Client: What are we starting from, and how does it sit?

The target is acyl carrier protein: MSIEERVKKIIVEQLGVKEEDVKPEASFVEDLGADSLDTVELVMALEEEFDIEIPDEEAEKITTVQSAIDYVQNNQ

The binder is an antibody Fv: VH: QVQLQQSGAELVKPGASVKISCKASGYTSRYDVINWVKQRPGKGLEWIGQIIPELGVTNYNGKFKGKATLTADKSSSTAYMQFSSLTSEDSAVYFCARPGPGERHYLAYWGQGTTLTVSS VL: DIQMTQTTSSLSASLGDRVSISCRASQDVKEFLNWYQQKPDGTVKLLIHYATNLHSGVPSRFSGSGFGTDYSLTITNLEQEDIATYFCQQKFGETWTFGAGTKLEIK

Predicted starting complex, target first:
Amino acid sequence: MSIEERVKKIIVEQLGVKEEDVKPEASFVEDLGADSLDTVELVMALEEEFDIEIPDEEAEKITTVQSAIDYVQNNQ
Amino acid sequence: QVQLQQSGAELVKPGASVKISCKASGYTSRYDVINWVKQRPGKGLEWIGQIIPELGVTNYNGKFKGKATLTADKSSSTAYMQFSSLTSEDSAVYFCARPGPGERHYLAYWGQGTTLTVSS
Amino acid sequence: DIQMTQTTSSLSASLGDRVSISCRASQDVKEFLNWYQQKPDGTVKLLIHYATNLHSGVPSRFSGSGFGTDYSLTITNLEQEDIATYFCQQKFGETWTFGAGTKLEIK
């Protein structure tokens, strides 16, 4: 699976949302119903899946589906 | 099977502080989330906030910031909620509650409730 | 905060009846809507999550429906044990909020 497909799958699983709602521009908080603990757990799931470390200051910038995809693509 | 056991009823005076405990048993996970809910008669249920005990990370309802403090002791699987500067408005039943294993967005397990009475 | 409105504060019905309890959100909660039952002794149980998903161990006579801002809990074939207060709750917003509850009595 592509990086994009893997990131989307994690978002669906972690936030309990429908795949059709996971659009590039969707905000985790404003569109997908994530609270701050959900976002912490989402970041941890991304770190585990892609075997990367996401510093807190970079994690704060991961606010949309596309920003999560971009971060993973740029930090492989 | 998850069970949540809360500390007993408290009767306190205005201006005091109180700490309510919630001990989880049966099954626990490293990233379990403990939520706290207030129930006053006629006011329904109010979500106070949540904590991930393993990390100490919290998220509060803005109405309760500065009033409630959530902490946890992961070694004993116990979450705590502390109130300060108590008033009669704080008299209520307080619940701890959490999702089931692998579940995130609803409260599958509830404690028995702790009655707090703030009286002169 | 997203306001959750349960217009009916109490409801009286007979054994074997079908009842529906309404819940309205002040904005779209995208089906992040749960239903809880609180028995007279104060114990709380989850019934429905994500608007329509029956929680494990809950009788099939309970069902949830709705989308957007309008949601309902339906109970068919009412039994004595269904005497309780029913709360809706949204998890879409940053602050979780509950409806004021609907008390069900069996006459």
């Amino acid at each position: 699976m592509s990086i994009e497909e893997r990131v989307k799958k994690i978002i669906v699983e972690q936030l309990g949302v429908k795949e059709e709602d996971v659009k590039p521009e969707a905000s985790f908080v404003e569109d997908l119903g994530a609270d701050s603990l959900d976002t912490v757990e989402l970041v941890m799931a991304l770190e585990e899946e892609f075997d990367i470390e996401i510093p807190d200051e970079e994690a704060e910038k991961i606010t949309t589906v596309q920003s999560a995809i971009d971060y993973v693509q740029n930090n492989q | 099977q998850v069970q949540l056991q809360q500390s007993g009823a408290e009767l306190v005076k205005p201006g005091a502080s109180v700490k309510i405990s919630c001990k989880a048993s049966g099954y626990t996970s490293r990233y379990d989330v403990i939520n706290w809910v207030k129930q006053r008669p006629g006011k329904g249920l109010e979500w106070i906030g949540q904590i991930i005990p393993e990390l100490g990370v919290t998220n509060y309802n803005g109405k309760f910031k500065g009033k409630a403090t959530l902490t946890a002791d992961k070694s004993s699987s116990t979450a705590y909620m502390q109130f300060s500067s108590l008033t009669s408005e704080d008299s209520a039943v307080y619940f701890c509650a959490r999702p089931g294993p692998g579940e995130r967005h609803y409260l599958a397990y509830w404690g028995q409730g702790t009655t707090l009475t703030v009286s002169s | 905060d997203i306001q959750m409105t349960q217009t009916t504060s109490s409801l009286s019905a007979s054994l074997g009846d079908r009842v529906s309890i309404s819940c309205r959100a002040s904005q779209d909660v995208k089906e992040f809507l749960n239903w809880y039952q609180q028995k007279p002794d104060g114990t709380v149980k989850l019934l429905i999550h994500y608007a329509t998903n029956l929680h494990s161990g809950v009788p099939s006579r309970f069902s949830g429906s709705g989308f957007g801002t309008d949601y309902s809990l339906t109970i068919t074939n009412l039994e004595q044990e269904d005497i309780a207060t029913y709360f809706c709750q949204q998890k879409f917003g940053e602050t979780w909020t509950f409806g004021a509850g609907t008390k069900l009595e069996i006459k």

Consultant: Structures and binding changes here all come from computation, not experiment. Numbering runs sequentially along each chain; residues marked heavy or light are the antibody's, and all others the target's.

The heavy chain covers Leu37, Glu41 and Met44 on an acidic helix, with heavy Arg104 salt-bridging Glu41. The light chain meets the loops around Lys18 and Gly33, and light Lys91 pairs with Asp35 and Asp38.

Client: What about light Tyr50→Phe with light Phe92→Tyr? The originals rest on Lys18 and Gly33, respectively.

Consultant: The pair is predicted to weaken binding. No reliable pose emerges, so neither substitution can be singled out.

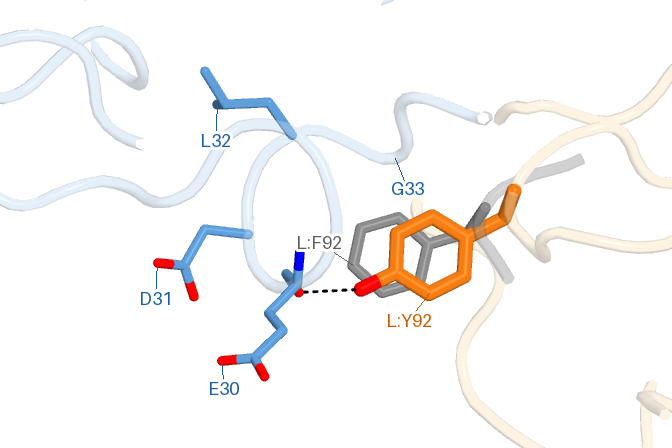
Light Phe92→Tyr near target Asp31, Leu32 and Gly33, with the old side chain gray, the new orange and the target blue. Here and below, any dashes link polar atoms that lie close in one sampled model; only those that persist from model to model count as bonds in the text.

Client: And heavy Gln50→Tyr, where glutamine touches Leu37, with light Tyr50→Leu, beside Lys18?

Consultant: Predicted binding weakens here too. The placement is too uncertain to show why.

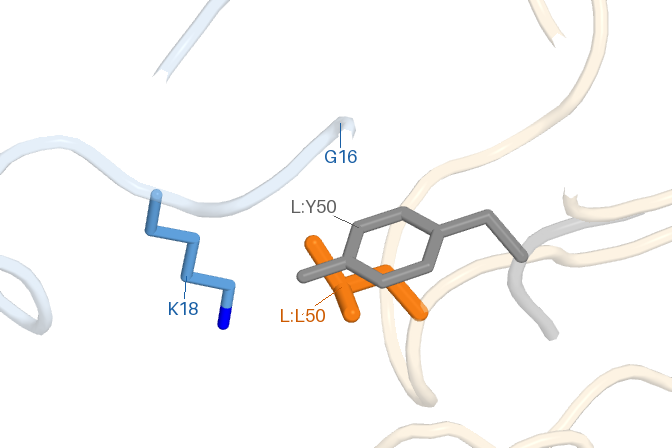
Light Tyr50→Leu near target Gly16 and Lys18.

Client: Take heavy Val33→Arg with heavy Ile52→Leu. The valine grazes Leu37 and Glu41; the isoleucine packs against both.

Consultant: Together they are predicted to strengthen binding greatly, and become the baseline. The arginine salt-bridges Asp35, Asp38 and Glu41 while lying against Leu37. The leucine keeps its predecessor's contacts, and heavy Gln50 gains a hydrogen bond to Asp35. A long, positive side chain plausibly suits those clustered carboxylates, though this candidate cannot divide the credit.

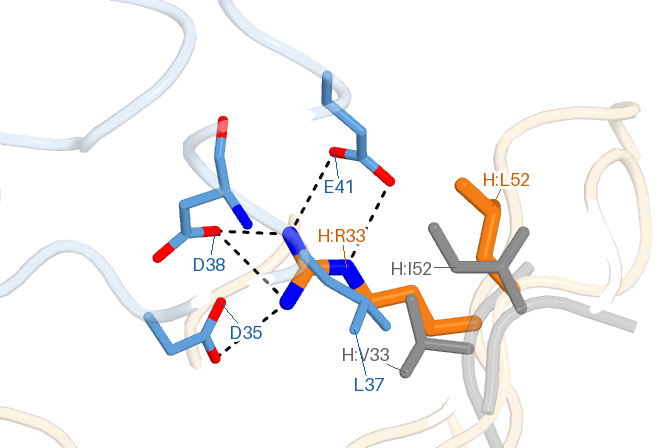
Heavy Val33→Arg and Ile52→Leu with target Asp35, Leu37, Asp38 and Glu41.

Client: Heavy Leu55 leans on Met44. What does heavy Leu55→Asp do?

Consultant: It is predicted to weaken binding sharply. There is no dependable pose, but trading a hydrophobic contact for negative charge near an acidic helix is a plausible cost.

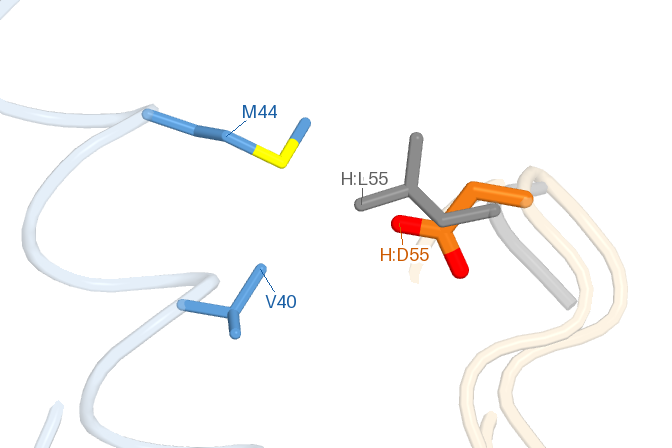
Heavy Leu55→Asp, laid onto the earlier design's pose, near target Val40 and Met44.

Client: How about light Tyr50→Arg alone, replacing the ring against Lys18?

Consultant: Predicted binding is essentially unchanged, so the baseline stays. The arginine hydrogen-bonds to the Gly16 backbone, perhaps offsetting the lost packing.

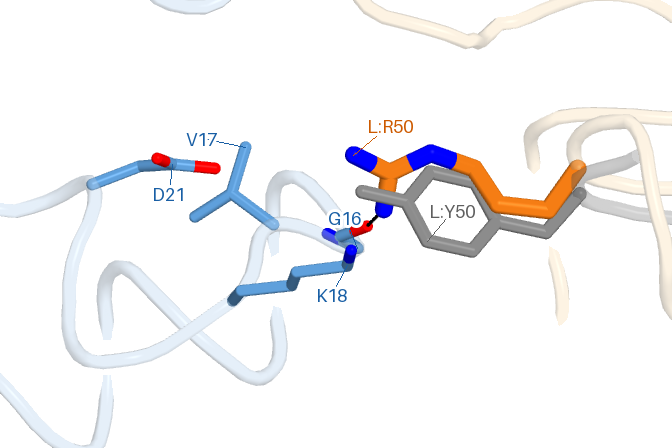
Light Tyr50→Arg near target Gly16, Val17 and Lys18.

Client: Consider heavy Arg33→Pro with heavy Arg104→Tyr. The former arginine engages Asp35, Asp38 and Glu41; the latter, Gln14 and Glu41.

Consultant: Much weaker binding is predicted, without a trustworthy pose. Removing both positive charges probably matters, and proline may also distort the backbone.

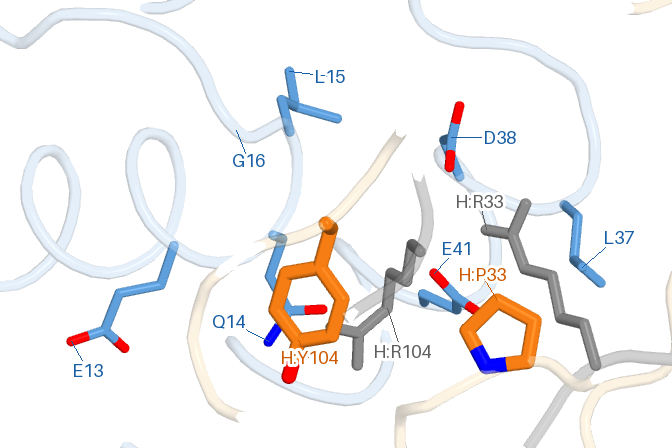
Heavy Arg33→Pro and Arg104→Tyr with target Gln14, Asp38 and Glu41.

Client: What of light Tyr50→Asp, by Lys18, with light Glu94→Leu? The glutamate touches Asp35 and hydrogen-bonds to Ser36's side chain and backbone.

Consultant: This combination is predicted to weaken binding severely. The aspartate finds no lasting partner, the leucine only brushes Asp35, and heavy Gln50 loses its Asp35 bond. Leucine's side chain cannot hydrogen-bond to Ser36, but either substitution could contribute.

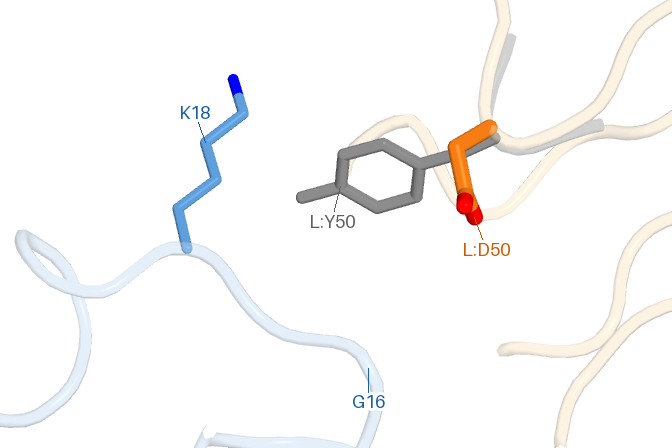
Light Tyr50→Asp near target Gly16 and Lys18.

Client: And heavy Arg33→Ser alone, in place of the salt bridges to Asp35, Asp38 and Glu41?

Consultant: Binding is predicted to weaken greatly. Serine scarcely reaches Leu37, and although heavy Arg104 picks up Asp35, it gives up its Gln14 hydrogen bond. This isolates heavy Arg33 as a major contributor, probably through both charge and reach.

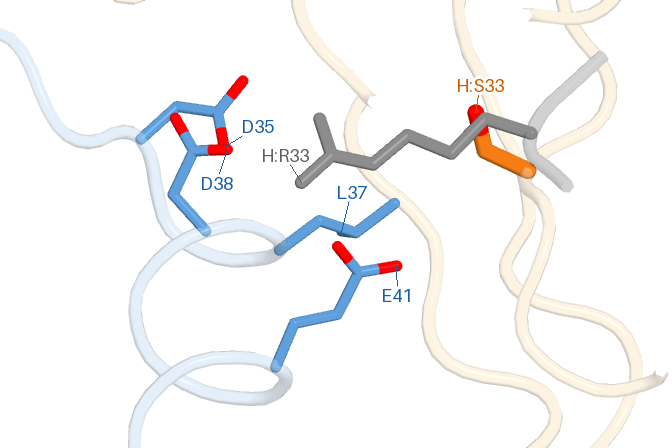
Heavy Arg33→Ser with target Asp35, Leu37, Asp38 and Glu41.

Client: What happens with heavy Arg33→Glu, facing those same carboxylates?

Consultant: The prediction is weaker binding. Glutamate sits near the like-charged Glu41, and hydrogen bonds to Asp35 and Gly33 disappear elsewhere. Missing salt bridges likely hurt again, but the contacts don't explain why serine fares worse.

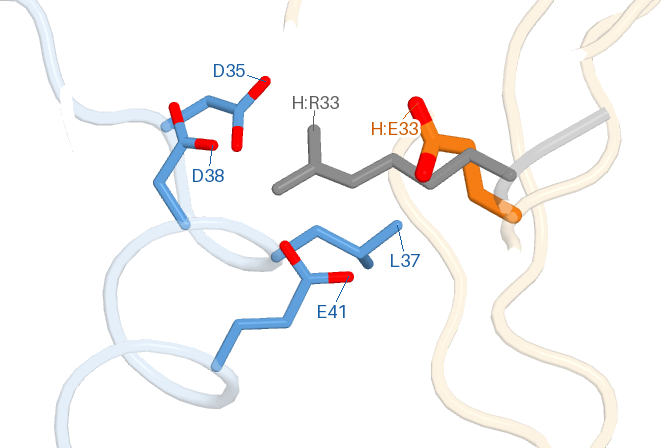
Heavy Arg33→Glu with target Asp35, Leu37, Asp38 and Glu41.

Client: Heavy Tyr31 touches Met44 and hydrogen-bonds to Glu48. How does heavy Tyr31→Ile fare?

Consultant: It leaves predicted binding about level, and isn't kept. Isoleucine makes no consistent contact and heavy Arg30 loses its salt bridge to Glu48, suggesting this edge contributes little.

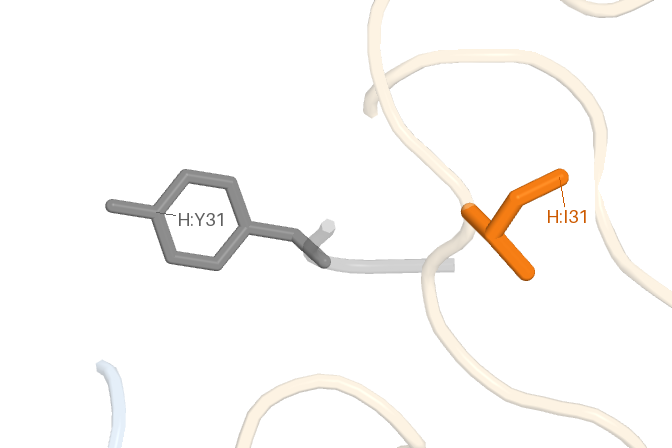
Heavy Tyr31→Ile, with the old binder laid onto the new pose and no target residue close enough to draw.

Client: And light Glu94→Lys, where the glutamate meets Asp35 and Ser36?

Consultant: That is predicted to weaken binding. Lysine settles on no partner, and heavy Gln50's Asp35 bond goes. Even on an acidic target, positive charge apparently cannot replace well-placed hydrogen bonds to Ser36.

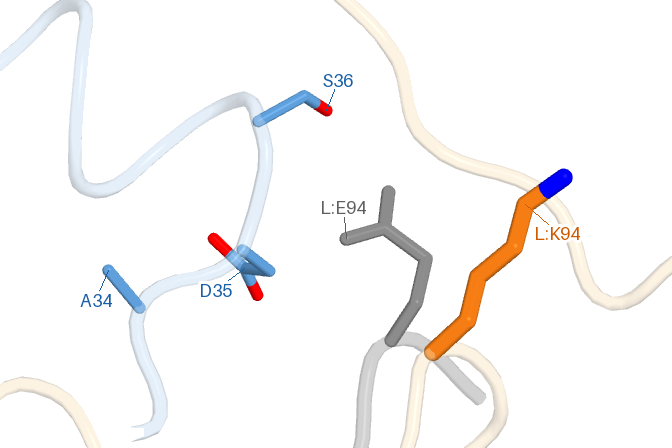
Light Glu94→Lys near target Ala34, Asp35 and Ser36.

Client: What about heavy Thr58→Asn? The threonine only skims Ser36 and Leu37.

Consultant: No real change in binding is predicted, and the baseline stands. Asparagine likewise skims Leu37, so little seems at stake.

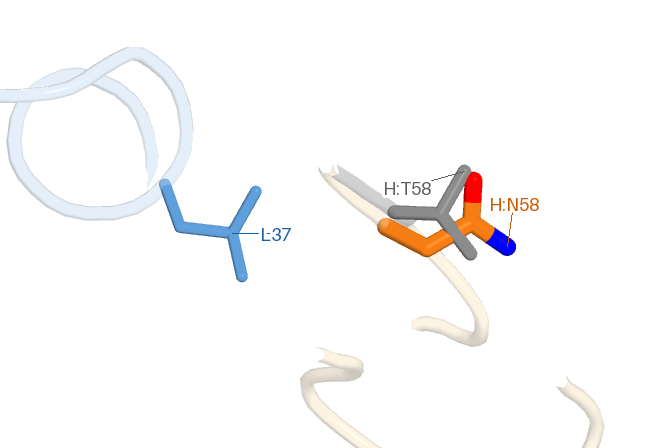
Heavy Thr58→Asn near target Leu37.

Client: Heavy His105 packs against Leu15 and hydrogen-bonds to the Gln14 and Leu15 backbone. What does heavy His105→Arg bring?

Consultant: It is predicted to strengthen binding, and joins the baseline. Arginine hydrogen-bonds to the backbone of Leu15, Leu32 and Gly33; its length and multiple donors probably let it span these stretches. Light Gly93 gains a backbone bond to Gly33 and light Phe92 reaches Leu32, though some contacts go, including light Glu31's salt bridge to Lys18.

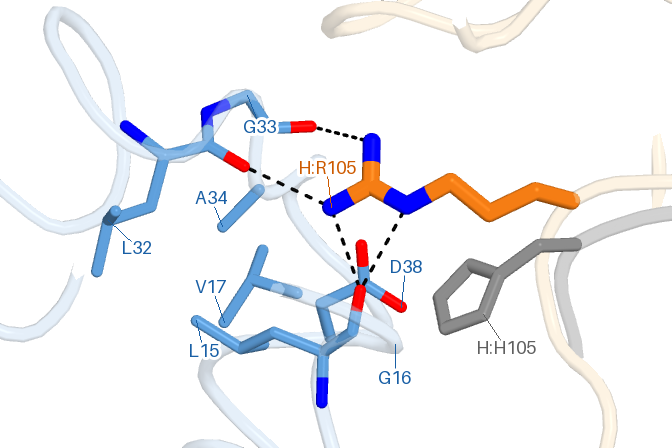
Heavy His105→Arg with target Leu15, Leu32 and Gly33.

Client: Suppose we combine heavy Arg33→Val with heavy Arg105→His, exchanging the arginines at the carboxylate cluster and that backbone?

Consultant: A large loss of binding is predicted. Valine merely packs on Leu37, while histidine bonds to Leu15 and Asp38 but misses Leu32 and Gly33. Heavy Leu52 remains, so it seems unable to deliver the earlier gain by itself.

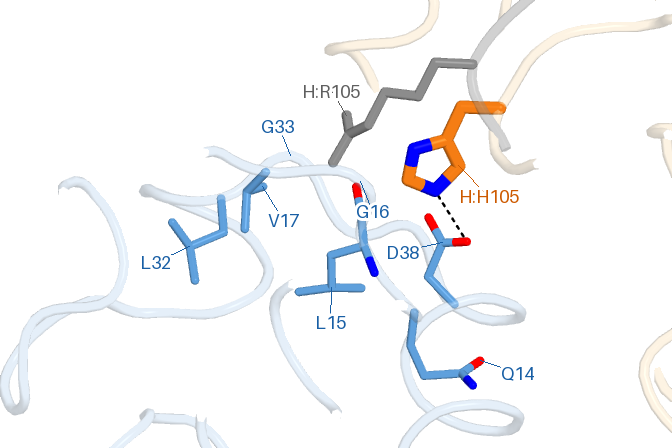
Heavy Arg105→His with target Leu15, Leu32, Gly33 and Asp38.

Client: Light Phe32 now has only glancing contact with Gly16 and Val17. How about light Phe32→Tyr?

Consultant: Predicted binding hardly moves, so it isn't adopted. Tyrosine packs on Val17 and hydrogen-bonds to Asp21; the contacts don't reveal why that brings no gain.

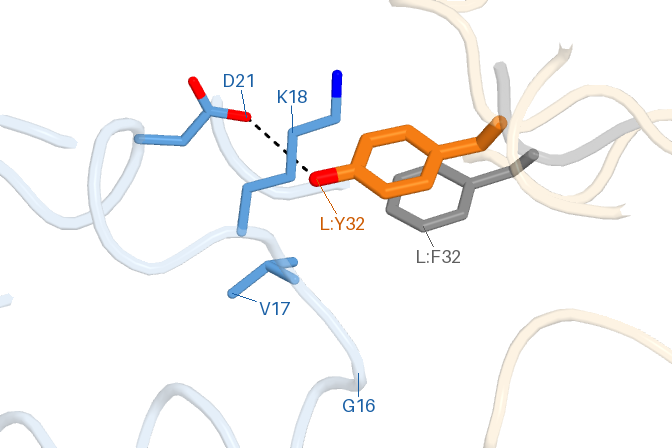
Light Phe32→Tyr near target Gly16, Val17 and Asp21.

Client: And light Gly93→Pro? The glycine forms a backbone-to-backbone hydrogen bond with Gly33.

Consultant: Proline is predicted to weaken binding substantially. It touches Gly33 but has no amide hydrogen to donate. Heavy Arg105 also loses Gly33, light Phe92 loses Asp31 and Leu32, and light Glu94 sits close to the like-charged Asp35. The rigid ring probably disturbs the loop's fit.

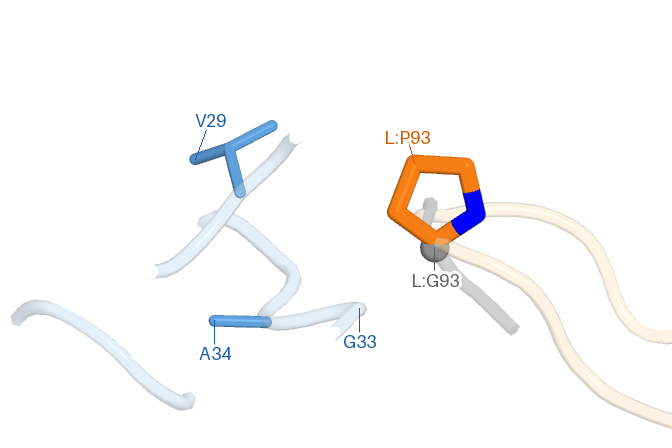
Light Gly93→Pro near target Val29, Gly33 and Ala34.

Client: Which design comes out best overall?

Consultant: The one carrying heavy Val33→Arg, Ile52→Leu and His105→Arg. It is predicted to bind far more strongly than the start, with moderate confidence in the modelled interface.

Its sequence is: VH: QVQLQQSGAELVKPGASVKISCKASGYTSRYDRINWVKQRPGKGLEWIGQILPELGVTNYNGKFKGKATLTADKSSSTAYMQFSSLTSEDSAVYFCARPGPGERRYLAYWGQGTTLTVSS VL: DIQMTQTTSSLSASLGDRVSISCRASQDVKEFLNWYQQKPDGTVKLLIHYATNLHSGVPSRFSGSGFGTDYSLTITNLEQEDIATYFCQQKFGETWTFGAGTKLEIK

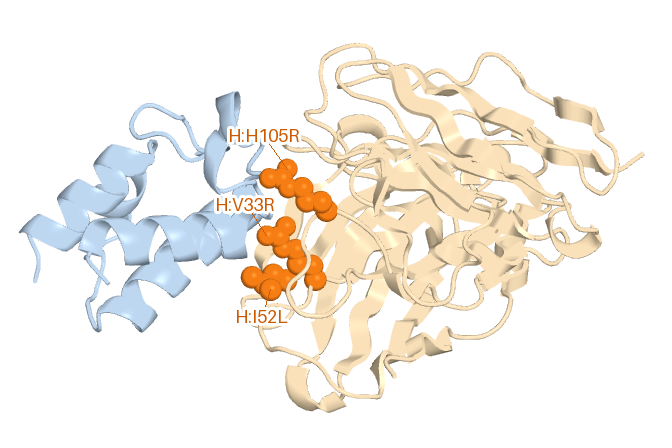
The whole final complex, target pale blue and binder pale orange, with side chains that differ from the start as orange spheres.

Client: So what does this target want from a binder?

Consultant: The predictions favor long, positive side chains in particular places: heavy Arg33 among Asp35, Asp38 and Glu41, and heavy Arg105 against the Leu15, Leu32 and Gly33 backbone. Heavy Arg104 adds bonds to Gln14 and Glu41, though it is never varied alone. They also favor hydrophobic heavy Leu55 on Met44, flexible light Gly93 beside Gly33, and a hydrogen-bond acceptor, light Glu94, at Ser36.

Heavy 31 and 58 and light 32 and 50 each tolerate the lone substitution tried. The predictions argue against small or acidic residues at heavy 33, aspartate at heavy 55, proline at light 93, and positive charge that displaces the Ser36 hydrogen bonds.